# Mutating an antibody against dTDP-4-amino-4,6-dideoxy-D-galactose acyltransferase

The target, dTDP-4-amino-4,6-dideoxy-D-galactose acyltransferase from Enterobacteriaceae: MNNVSDSGAVVAQETDIPALRQLASAAFAQSRFRAPWYAPDASGRFYAQWIENAVRGTFDHQCLILRAASGDIRGYVSLRELNATDARIGLLAGRGAGAELMQTALNWAYARGKTTLRWRPRWATPPRLNDTYKVVRM

The starting Fv, with its heavy chain (HC) and light chain (LC) each numbered sequentially: VH: EVQLVESGGGLVQPGGSLRLSCAASGFTIELSIIHWVRQAPGKGLEWVAATDVIEGEETYADSVKGRFTISADTSKNTAYLQMNSLRAEDTAVYYCARIDELGHLYLDYWGQGTLVTVSS VL: DIQMTQSPSSLSASVGDRVTITCRASQSIRYFLAWYQQKPGKAPKLLIYSASNLQSGVPSRFSGSRSGTDFTLTISSLQPEDFATYYCQQNFVGSTFGQGTKVEIK

Computed backbone of the complex, before any changes:
Amino acid sequence: MNNVSDSGAVVAQETDIPALRQLASAAFAQSRFRAPWYAPDASGRFYAQWIENAVRGTFDHQCLILRAASGDIRGYVSLRELNATDARIGLLAGRGAGAELMQTALNWAYARGKTTLRWRPRWATPPRLNDTYKVVRM
Amino acid sequence: EVQLVESGGGLVQPGGSLRLSCAASGFTIELSIIHWVRQAPGKGLEWVAATDVIEGEETYADSVKGRFTISADTSKNTAYLQMNSLRAEDTAVYYCARIDELGHLYLDYWGQGTLVTVSS
Amino acid sequence: DIQMTQSPSSLSASVGDRVTITCRASQSIRYFLAWYQQKPGKAPKLLIYSASNLQSGVPSRFSGSRSGTDFTLTISSLQPEDFATYYCQQNFVGSTFGQGTKVEIK
């Protein structure tokens, strides 16, 4: 089992929630929640609640984070098991941290005996009508 | 006021198909996960399927895999359960229910149910 | 698959009695357990979420607890309106309901 310890990711703690909520609300504030049909902050509130629930393990099973040397959060990923063979990424964000976060998610799924990791990337630009899953065999 | 209204139930022969609708009001299905749960006459609750409209993630009970397909039309704020290759054991009241828009995993609002009878 | 074994399948009790219903999971589900009440001819109603949290609008005589893989719904003082069938549900991996417990008021 090589590379598992290379991620450097740690389990998010409840003390991380305020920072994670702020980051998630900013990172995913696009498209489906546009004014005038929604309050301007509806998307931000949705994703902030998602990541908070992931840290608490009340929706996604766990949230993992990457920290910069400063201690600031530079990336995060939330994860859950779906069935005996599949896990999925909930939210994944981090400037320049995508490969590290994906490897973190793969290691997480592998440790739980999964053979498939599902992920639907979140867009910074307006989404297309037919977004598709990404499926990663392990 | 949050409401879910199922429709499309009825009598169908074994091997037939039926599409159930779950019309939502008081919330947008884009912010929720819609579940389908069924209850055979005189029996308990059985989970059937779920989709996260935002994630596009579909999961199904083993008893319906390959025969049932869930989908949604966000412009109509409506979820669907397409049921194919129906069997007598699929006879049940079918409920749709939601997980609230803040991502809790528990079904806080349920529709009234629609009866599907599969009989020759 | 995670199986939920609910007991008893039915019980009769008097108004004012303390009633206890249990569910046992076939493996750890952490706190991913909910309790529902269903009255005849009606859709289920959520009572307890995350094993022990009371849903808004549910009377405080209802409570939930966890010990390992054993989960308990307690009605501290049974009322006439508590005649119903009660179900547990796990949402840790997939989703599974217990088979239900019918509570009859004497």
């Amino acid at each position: 089992m090589n590379n598992v310890s290379d991620s450097g990711a740690v389990v998010a703690q409840e003390t991380d929630i305020p920072a994670l909520r702020q980051l998630a609300s900013a990172a995913f504030a696009q498209s489906r929640f546009r004014a005038p049909w929604y309050a301007p902050d509806a998307s931000g509130r949705f994703y902030a609640q998602w990541i908070e629930n992931a840290v608490r393990g009340t929706f996604d099973h766990q949230c993992l984070i990457l920290r910069a040397a400063s201690g600031d959060i530079r990336g995060y990923v939330s994860l859950r098991e779906l069935n005996a063979t599949d896990a999925r990424i909930g939210l994944l964000a981090g400037r320049g941290a995508g490969a590290e976060l994906m490897q973190t998610a793969l290691n997480w799924a592998y440790a739980r005996g999964k053979t498939t990791l599902r992920w639907r990337p979140r867009w910074a630009t307006p989404p297309r009508l037919n977004d598709t899953y990404k499926v990663v065999r392990m | 006021e949050v409401q879910l209204v199922e429709s499309g139930g009825g009598l169908v022969q074994p091997g037939g198909s039926l599409r159930l609708s779950c019309a939502a009001s008081g919330f947008t299905i884009e912010l929720s996960i819609i579940h389908w749960v069924r209850q055979a006459p005189g029996k308990g609750l059985e989970w059937v399927a779920a989709t996260d409209v935002i994630e596009g993630e579909e999961t199904y009970a083993d008893s319906v895999k390959g025969r049932f397909t869930i989908s949604a039309d966000t412009s109509k704020n409506t979820a669907y359960l397409q049921m194919n290759s129906l069997r007598a054991e699929d006879t049940a009241v079918y409920y749709c229910a939601r997980i609230d828009e803040l991502g809790h995993l528990y079904l806080d609002y349920w529709g009234q149910g629609t009866l599907v009878t599969v009989s020759s | 698959d995670i199986q939920m074994t609910q007991s008893p399948s039915s019980l009769s009790a008097s108004v004012g009695d303390r009633v206890t219903i249990t569910c046992r999971a076939s493996q750890s589900i952490r706190y991913f357990l909910a309790w529902y009440q269903q009255k005849p001819g009606k859709a289920p109603k959520l009572l307890i979420y995350s094993a022990s949290n009371l849903q808004s609008g549910v009377p405080s005589r209802f409570s939930g607890s966890r010990s390992g893989t054993d989960f308990t719904l307690t009605i501290s003082s049974l009322q006439p309106e508590d005649f119903a069938t009660y179900y547990c549900q796990q949402n840790f991996v997939g989703s599974t309901f217990g088979q239900g417990t019918k509570v009859e008021i004497k």

Every structure here, and every gain, loss or neutral effect, is a computational estimate rather than a measurement.

## Round 1: HC L31Y/L102V/L105F

Problem: After HC L31Y/L102V/L105F, does predicted binding go down?

Solution: Yes, it goes down, so the starting design remains the incumbent. There, HC Leu31 rests on target Phe33, HC Leu105 on target Phe59, and HC Leu102 on target Gln49, with a backbone hydrogen bond to Asn53. The variant has no reliable pose. Larger rings may crowd the aromatic surface, but no single mutation can be blamed.

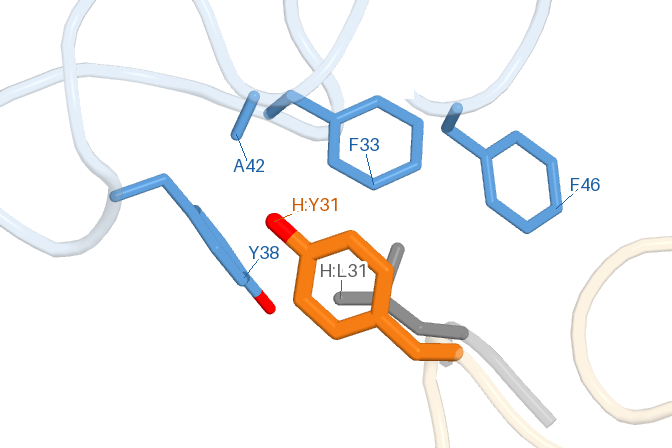
HC L31Y near target Phe33, Tyr38 and Phe46, with the old side chain gray, the new one orange and target residues blue. Only one of the repeated predictions is pictured each time, with dashes for its possible hydrogen bonds; the text follows the consensus of the predictions, so the two can differ.

## Round 2: LC N91I/F92Y/V93T

Problem: After LC N91I/F92Y/V93T, how well is the antibody expected to bind?

Solution: Probably less well, and the incumbent stays. In CDR-L3, the backbones of LC Asn91 and Phe92 hydrogen-bond to target Arg80 and His61, respectively. Their neighbor Val93 lies against target Asn83, and the Phe92 ring against His61. The variant cannot be placed with confidence, perhaps because the mutations reshape this loop.

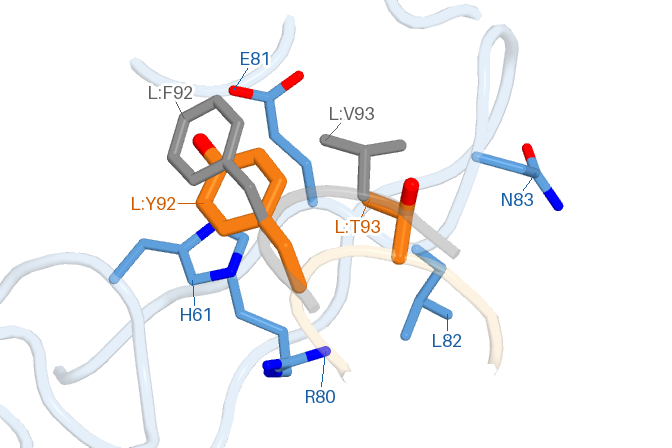
LC F92Y/V93T with target His61, Arg80 and Asn83.

## Round 3: HC E57R

Problem: Does HC E57R disrupt the modelled association with the target?

Solution: Yes, severely, and the mutation is dropped. HC Glu57, in CDR-H2, leans on target Tyr133 and hydrogen-bonds to it through its backbone. With arginine, no dependable pose emerges. Target Arg88 and Arg118 lie nearby, so repulsion between positive charges is a plausible cause.

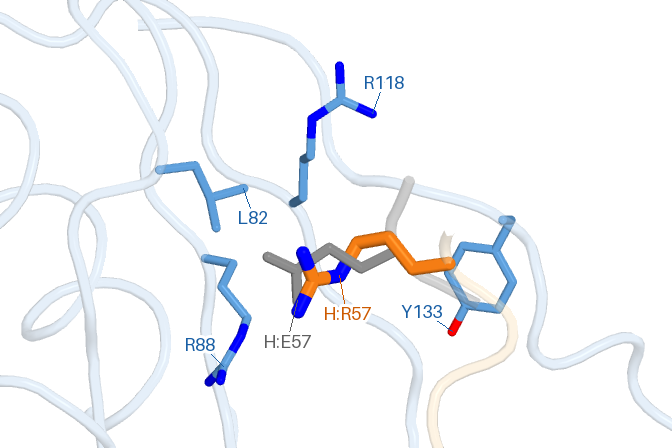
HC E57R among target Arg88, Arg118 and Tyr133.

## Round 4: HC L105G and LC F92D

Problem: Is the HC L105G plus LC F92D variant predicted to hold the target as well as before?

Solution: No, it holds far less well, and the incumbent stands. HC Leu105 covers target Phe59, and LC Phe92 covers target His61. Glycine has no side chain and aspartate is short and charged, so both patches may lose their packing, though the new pose is too uncertain to tell.

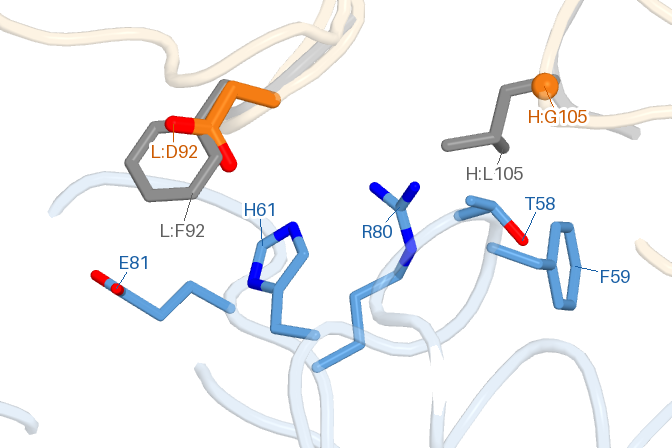
HC L105G and LC F92D with target Phe59 and His61.

## Round 5: HC E55M

Problem: After HC E55M, does computed binding go down?

Solution: No, it goes up, and this variant becomes the incumbent. HC Glu55 touches target Trp50, forms a salt bridge with Arg122 and uses its backbone to hydrogen-bond to Arg120. Methionine gives up those polar links and, in a shifted pose, nestles against target Trp50 and Arg88. A flexible nonpolar side chain apparently suits the tryptophan's surroundings better than a charge does.

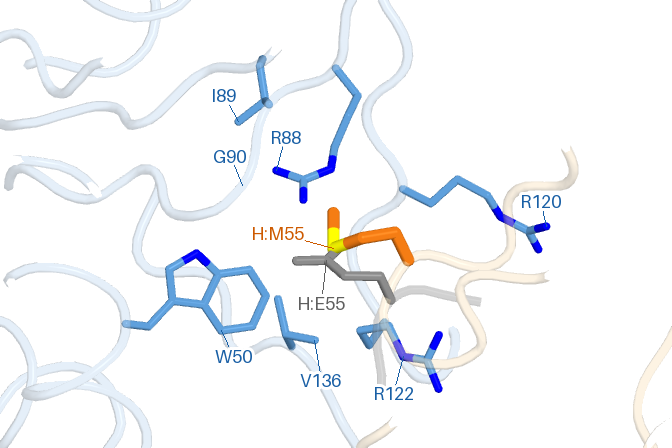
HC E55M with target Trp50, Arg88, Arg120 and Arg122.

## Round 6: LC F92T/G94D

Problem: After LC F92T/G94D, how well is the antibody expected to bind?

Solution: Probably much less well, so both mutations are discarded. LC Phe92 sits on target His61, while LC Gly94 makes a backbone-to-backbone hydrogen bond with target Leu82. The variant finds no convincing pose. Losing the ring could matter, as could adding a side chain where the backbones meet.

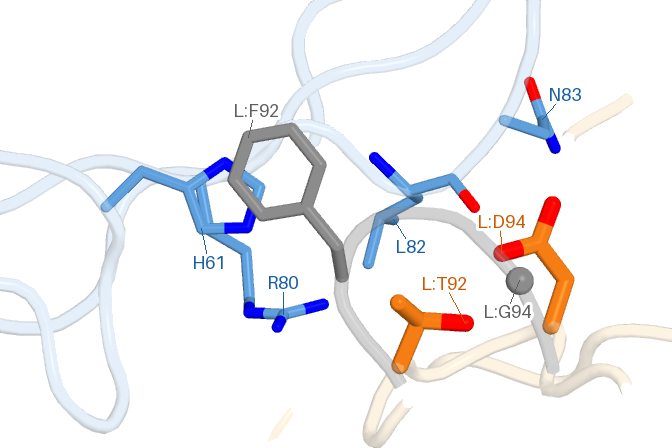
LC F92T/G94D, laid onto the earlier design's pose, near target His61 and Leu82.

## Round 7: HC G103M and LC F32L

Problem: Do HC G103M and LC F32L disrupt the predicted association?

Solution: No, it is essentially unaffected, and the incumbent stays. HC Gly103 only grazes target Asn53 and Phe59, whereas methionine packs against target Phe46 and Phe59 and makes a backbone hydrogen bond to Asn53. LC Phe32 spreads over target Gly57, Thr58, Phe59 and His61, but leucine keeps only Thr58. Elsewhere, HC Glu30 gains a hydrogen bond to target Tyr38. Gains and losses may cancel.

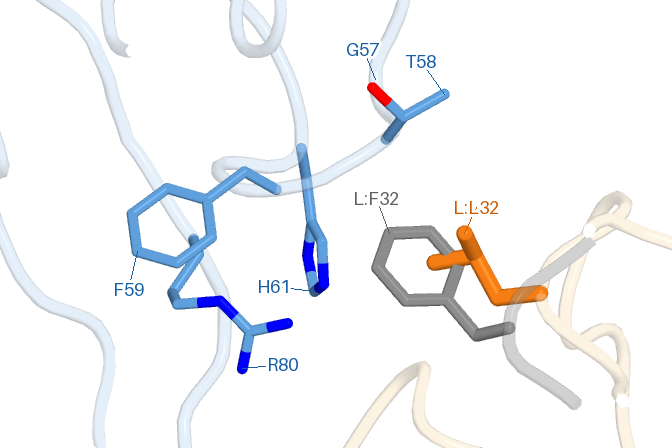
LC F32L with target Gly57, Thr58, Phe59 and His61.

## Round 8: HC I54D and LC F32D/F92Q

Problem: With HC I54D and LC F32D/F92Q, does the modelled antibody hold on as well as before?

Solution: No, it holds far less well, and nothing is kept. HC Ile54 tucks against target Phe46 and Trp50, its backbone bonded to Arg122, and both LC phenylalanines contact target His61. No trustworthy pose remains. Polar replacements would pay to shed water at these ring-lined surfaces, which may explain the loss.

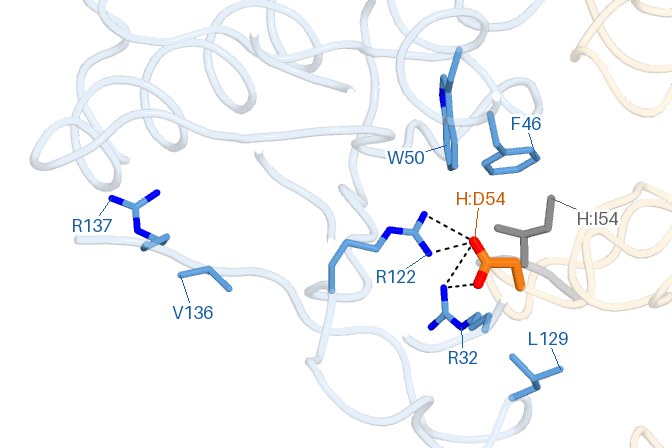
HC I54D beside target Phe46, Trp50 and Arg122.

## Round 9: HC L102I and LC F92L

Problem: After HC L102I and LC F92L, does predicted binding go down?

Solution: Yes, steeply, and the incumbent is unchanged. HC Leu102 offers a backbone hydrogen bond to target Asn53, and LC Phe92 both bonds to and packs against target His61. The variant's placement is unresolved. Both replacements are nonpolar, so shape may matter: isoleucine branches next to the backbone, and leucine lacks a flat ring.

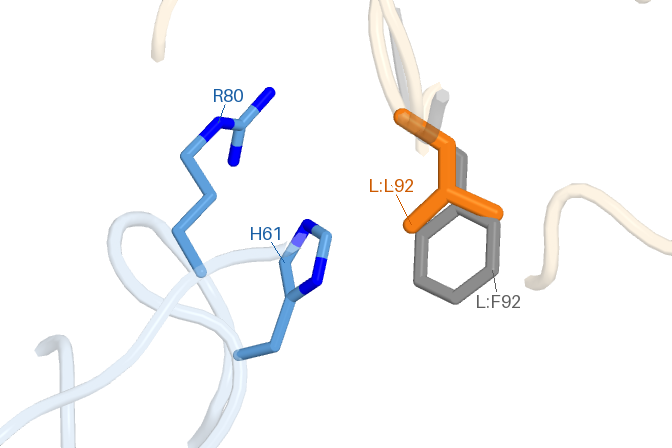
LC F92L near target His61 and Arg80.

## Round 10: HC I54W and LC F92W

Problem: After HC I54W and LC F92W, how well is the antibody expected to bind?

Solution: Probably far less well, so the incumbent remains. Tryptophan may be too bulky where HC Ile54 meets target Phe46 and Trp50, or where LC Phe92 meets target His61. Without a credible pose, the contacts cannot settle which.

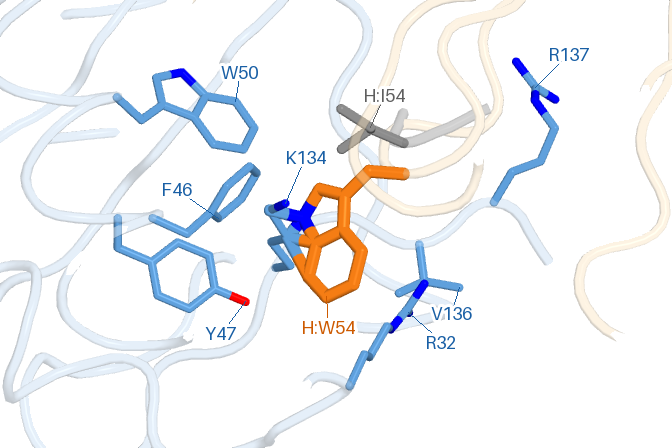
HC I54W with target Arg32, Phe46 and Trp50.

## Round 11: HC D52E/I99T/E101P

Problem: Does HC D52E/I99T/E101P disrupt the computed association?

Solution: No, it promotes association, and all three mutations join HC E55M in the new incumbent. None of the old residues touches the target consistently, nor does HC Thr99. HC Glu52, longer than aspartate, reaches target Arg88 in a salt bridge. HC Pro101 lies against target Trp50 and Phe59, with a backbone hydrogen bond to Asn53.

Elsewhere, HC Glu57 pairs with target Arg118, HC Met55 meets target Gly90 and HC Thr59 meets target Leu82, while HC Ile54 loses its bond to target Arg122. Charge pairing and proline's fit against aromatic rings may both help, but the credit belongs to the set.

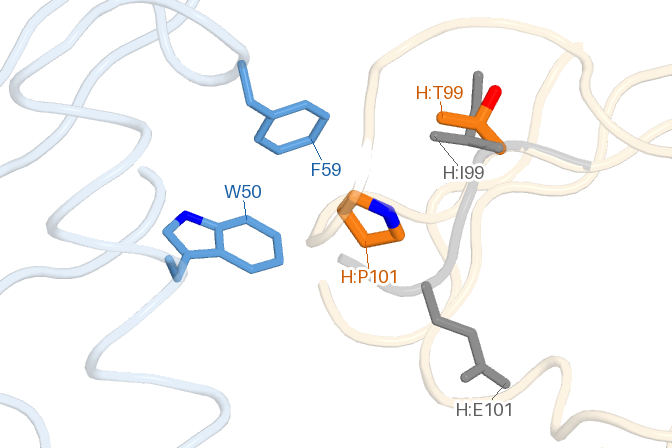
HC I99T/E101P with target Trp50 and Phe59, the old binder laid onto the new pose.

## Round 12: LC V93H

Problem: Is the LC V93H variant predicted to hold on as well as before?

Solution: Yes, about as well, so the incumbent keeps its place. Histidine retains valine's packing with target Glu81 and Asn83 and adds a hydrogen bond to Glu81. HC Glu57 and LC Phe92 gain some packing, but the latter loses its backbone bond to target His61. The trade appears even.

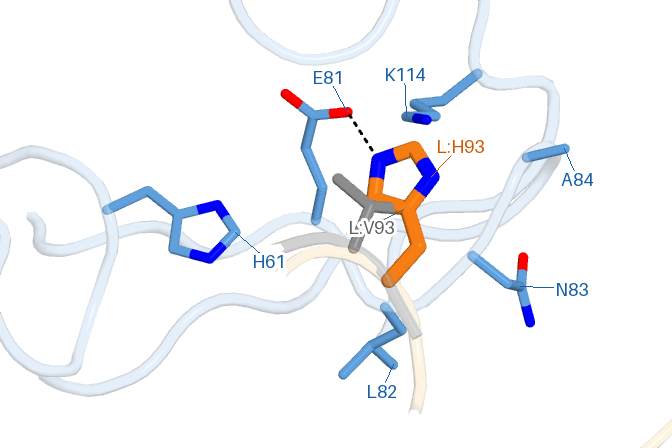
LC V93H with target His61, Glu81 and Asn83.

## Round 13: HC I33F

Problem: After HC I33F, does modelled binding go down?

Solution: No, it stays roughly level, and the mutation is not adopted. Either side chain at this CDR-H1 position contacts target Phe59. HC Glu57 now touches target Arg120, but HC Ile54 and Pro101 leave target Trp50, and Pro101 loses its bond to target Asn53. The ring seems to be accommodated without benefit.

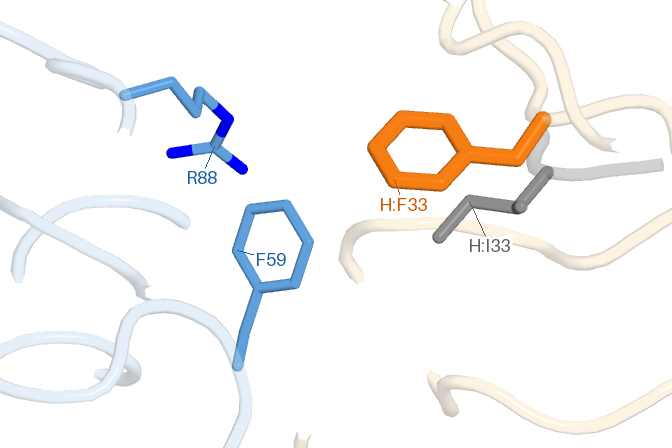
HC I33F near target Phe59 and Arg88.

## Round 14: HC L105A/Y106A

Problem: After HC L105A/Y106A, how well is the antibody expected to bind?

Solution: Probably better, and this variant becomes the incumbent. HC Leu105 touches target Thr58 and Phe59, while alanine keeps only Phe59. Neither residue at HC position 106 makes a lasting contact. However, HC Leu102 gains packing on target Trp50 and takes over the backbone bond to Asn53 from HC Pro101, and HC Ile54 reaches target Arg32. Trimming CDR-H3 may let its other residues settle, though neither alanine is tested alone.

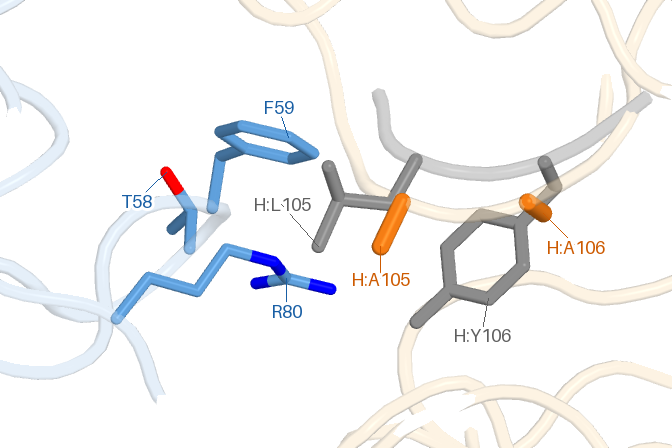
HC L105A/Y106A with target Thr58, Phe59 and Arg80.

## Round 15: HC L31I/I33V/E52T

Problem: Does HC L31I/I33V/E52T disrupt the predicted association?

Solution: Yes, severely, and the incumbent stays. HC Ile31 keeps leucine's contacts with target Phe33 and Phe46 and adds Tyr38, HC Val33 still meets target Phe59, and HC Thr28 gains contacts with target Trp37 and Tyr38. But HC Thr52 loses the salt bridge to target Arg88, HC Glu57 parts from target Arg118, and HC Met55 leaves target Arg122. The lost charge pairs plausibly outweigh the added packing, although no mutation is isolated.

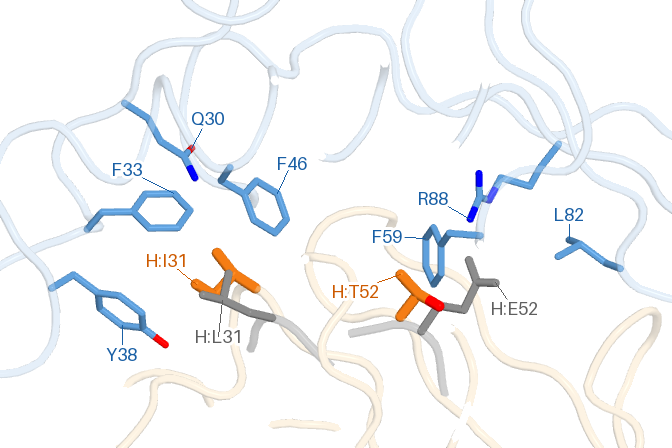
HC L31I/E52T with target Phe33, Tyr38, Phe46 and Arg88.

## The resulting design

The best design is the round 14 incumbent, HC D52E/E55M/I99T/E101P/L105A/Y106A with LC unchanged. Its interface is confidently modelled, and it is predicted to bind far better than the start.

Its sequence: VH: EVQLVESGGGLVQPGGSLRLSCAASGFTIELSIIHWVRQAPGKGLEWVAATEVIMGEETYADSVKGRFTISADTSKNTAYLQMNSLRAEDTAVYYCARTDPLGHAALDYWGQGTLVTVSS VL: DIQMTQSPSSLSASVGDRVTITCRASQSIRYFLAWYQQKPGKAPKLLIYSASNLQSGVPSRFSGSRSGTDFTLTISSLQPEDFATYYCQQNFVGSTFGQGTKVEIK

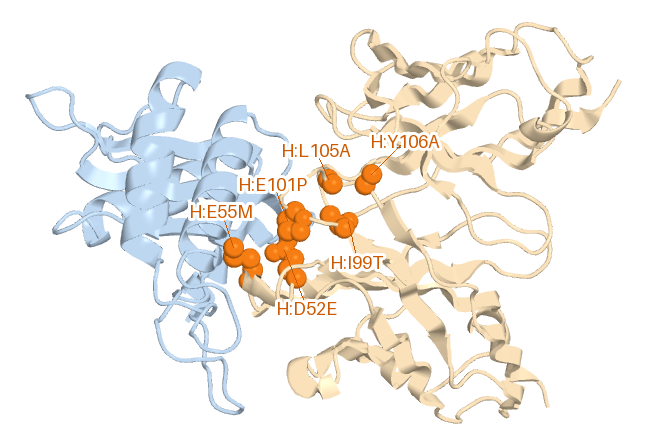
The whole final complex, with the target pale blue, the binder pale orange and side chains that differ from the start as orange spheres.

## What this target wants

The predictions favor nonpolar side chains against the target's aromatic surface of Phe33, Phe46, Trp50 and Phe59. HC Leu31, Ile33, Ile54, Met55, Pro101 and Leu102 supply them, and small alanines at HC 105 and 106 do well as a pair.

Around that surface, they favor acids facing target arginines: HC Glu30 with Arg32, Glu52 with Arg88 and Glu57 with Arg118. Yet a salt bridge is not always the best choice, since methionine outperforms glutamate at HC 55.

On LC, they favor keeping Phe32 and Phe92 against target His61, along with the CDR-L3 backbone bonds to target His61, Arg80 and Leu82. Every variant replacing LC Phe92 fares worse, though always alongside other mutations.

The clearest thing to avoid is arginine at HC 57. On evidence from combined mutations only, the predictions also discourage aspartate or tryptophan at HC 54, valine or isoleucine at HC 102, aspartate at LC 94 and giving up HC Glu52.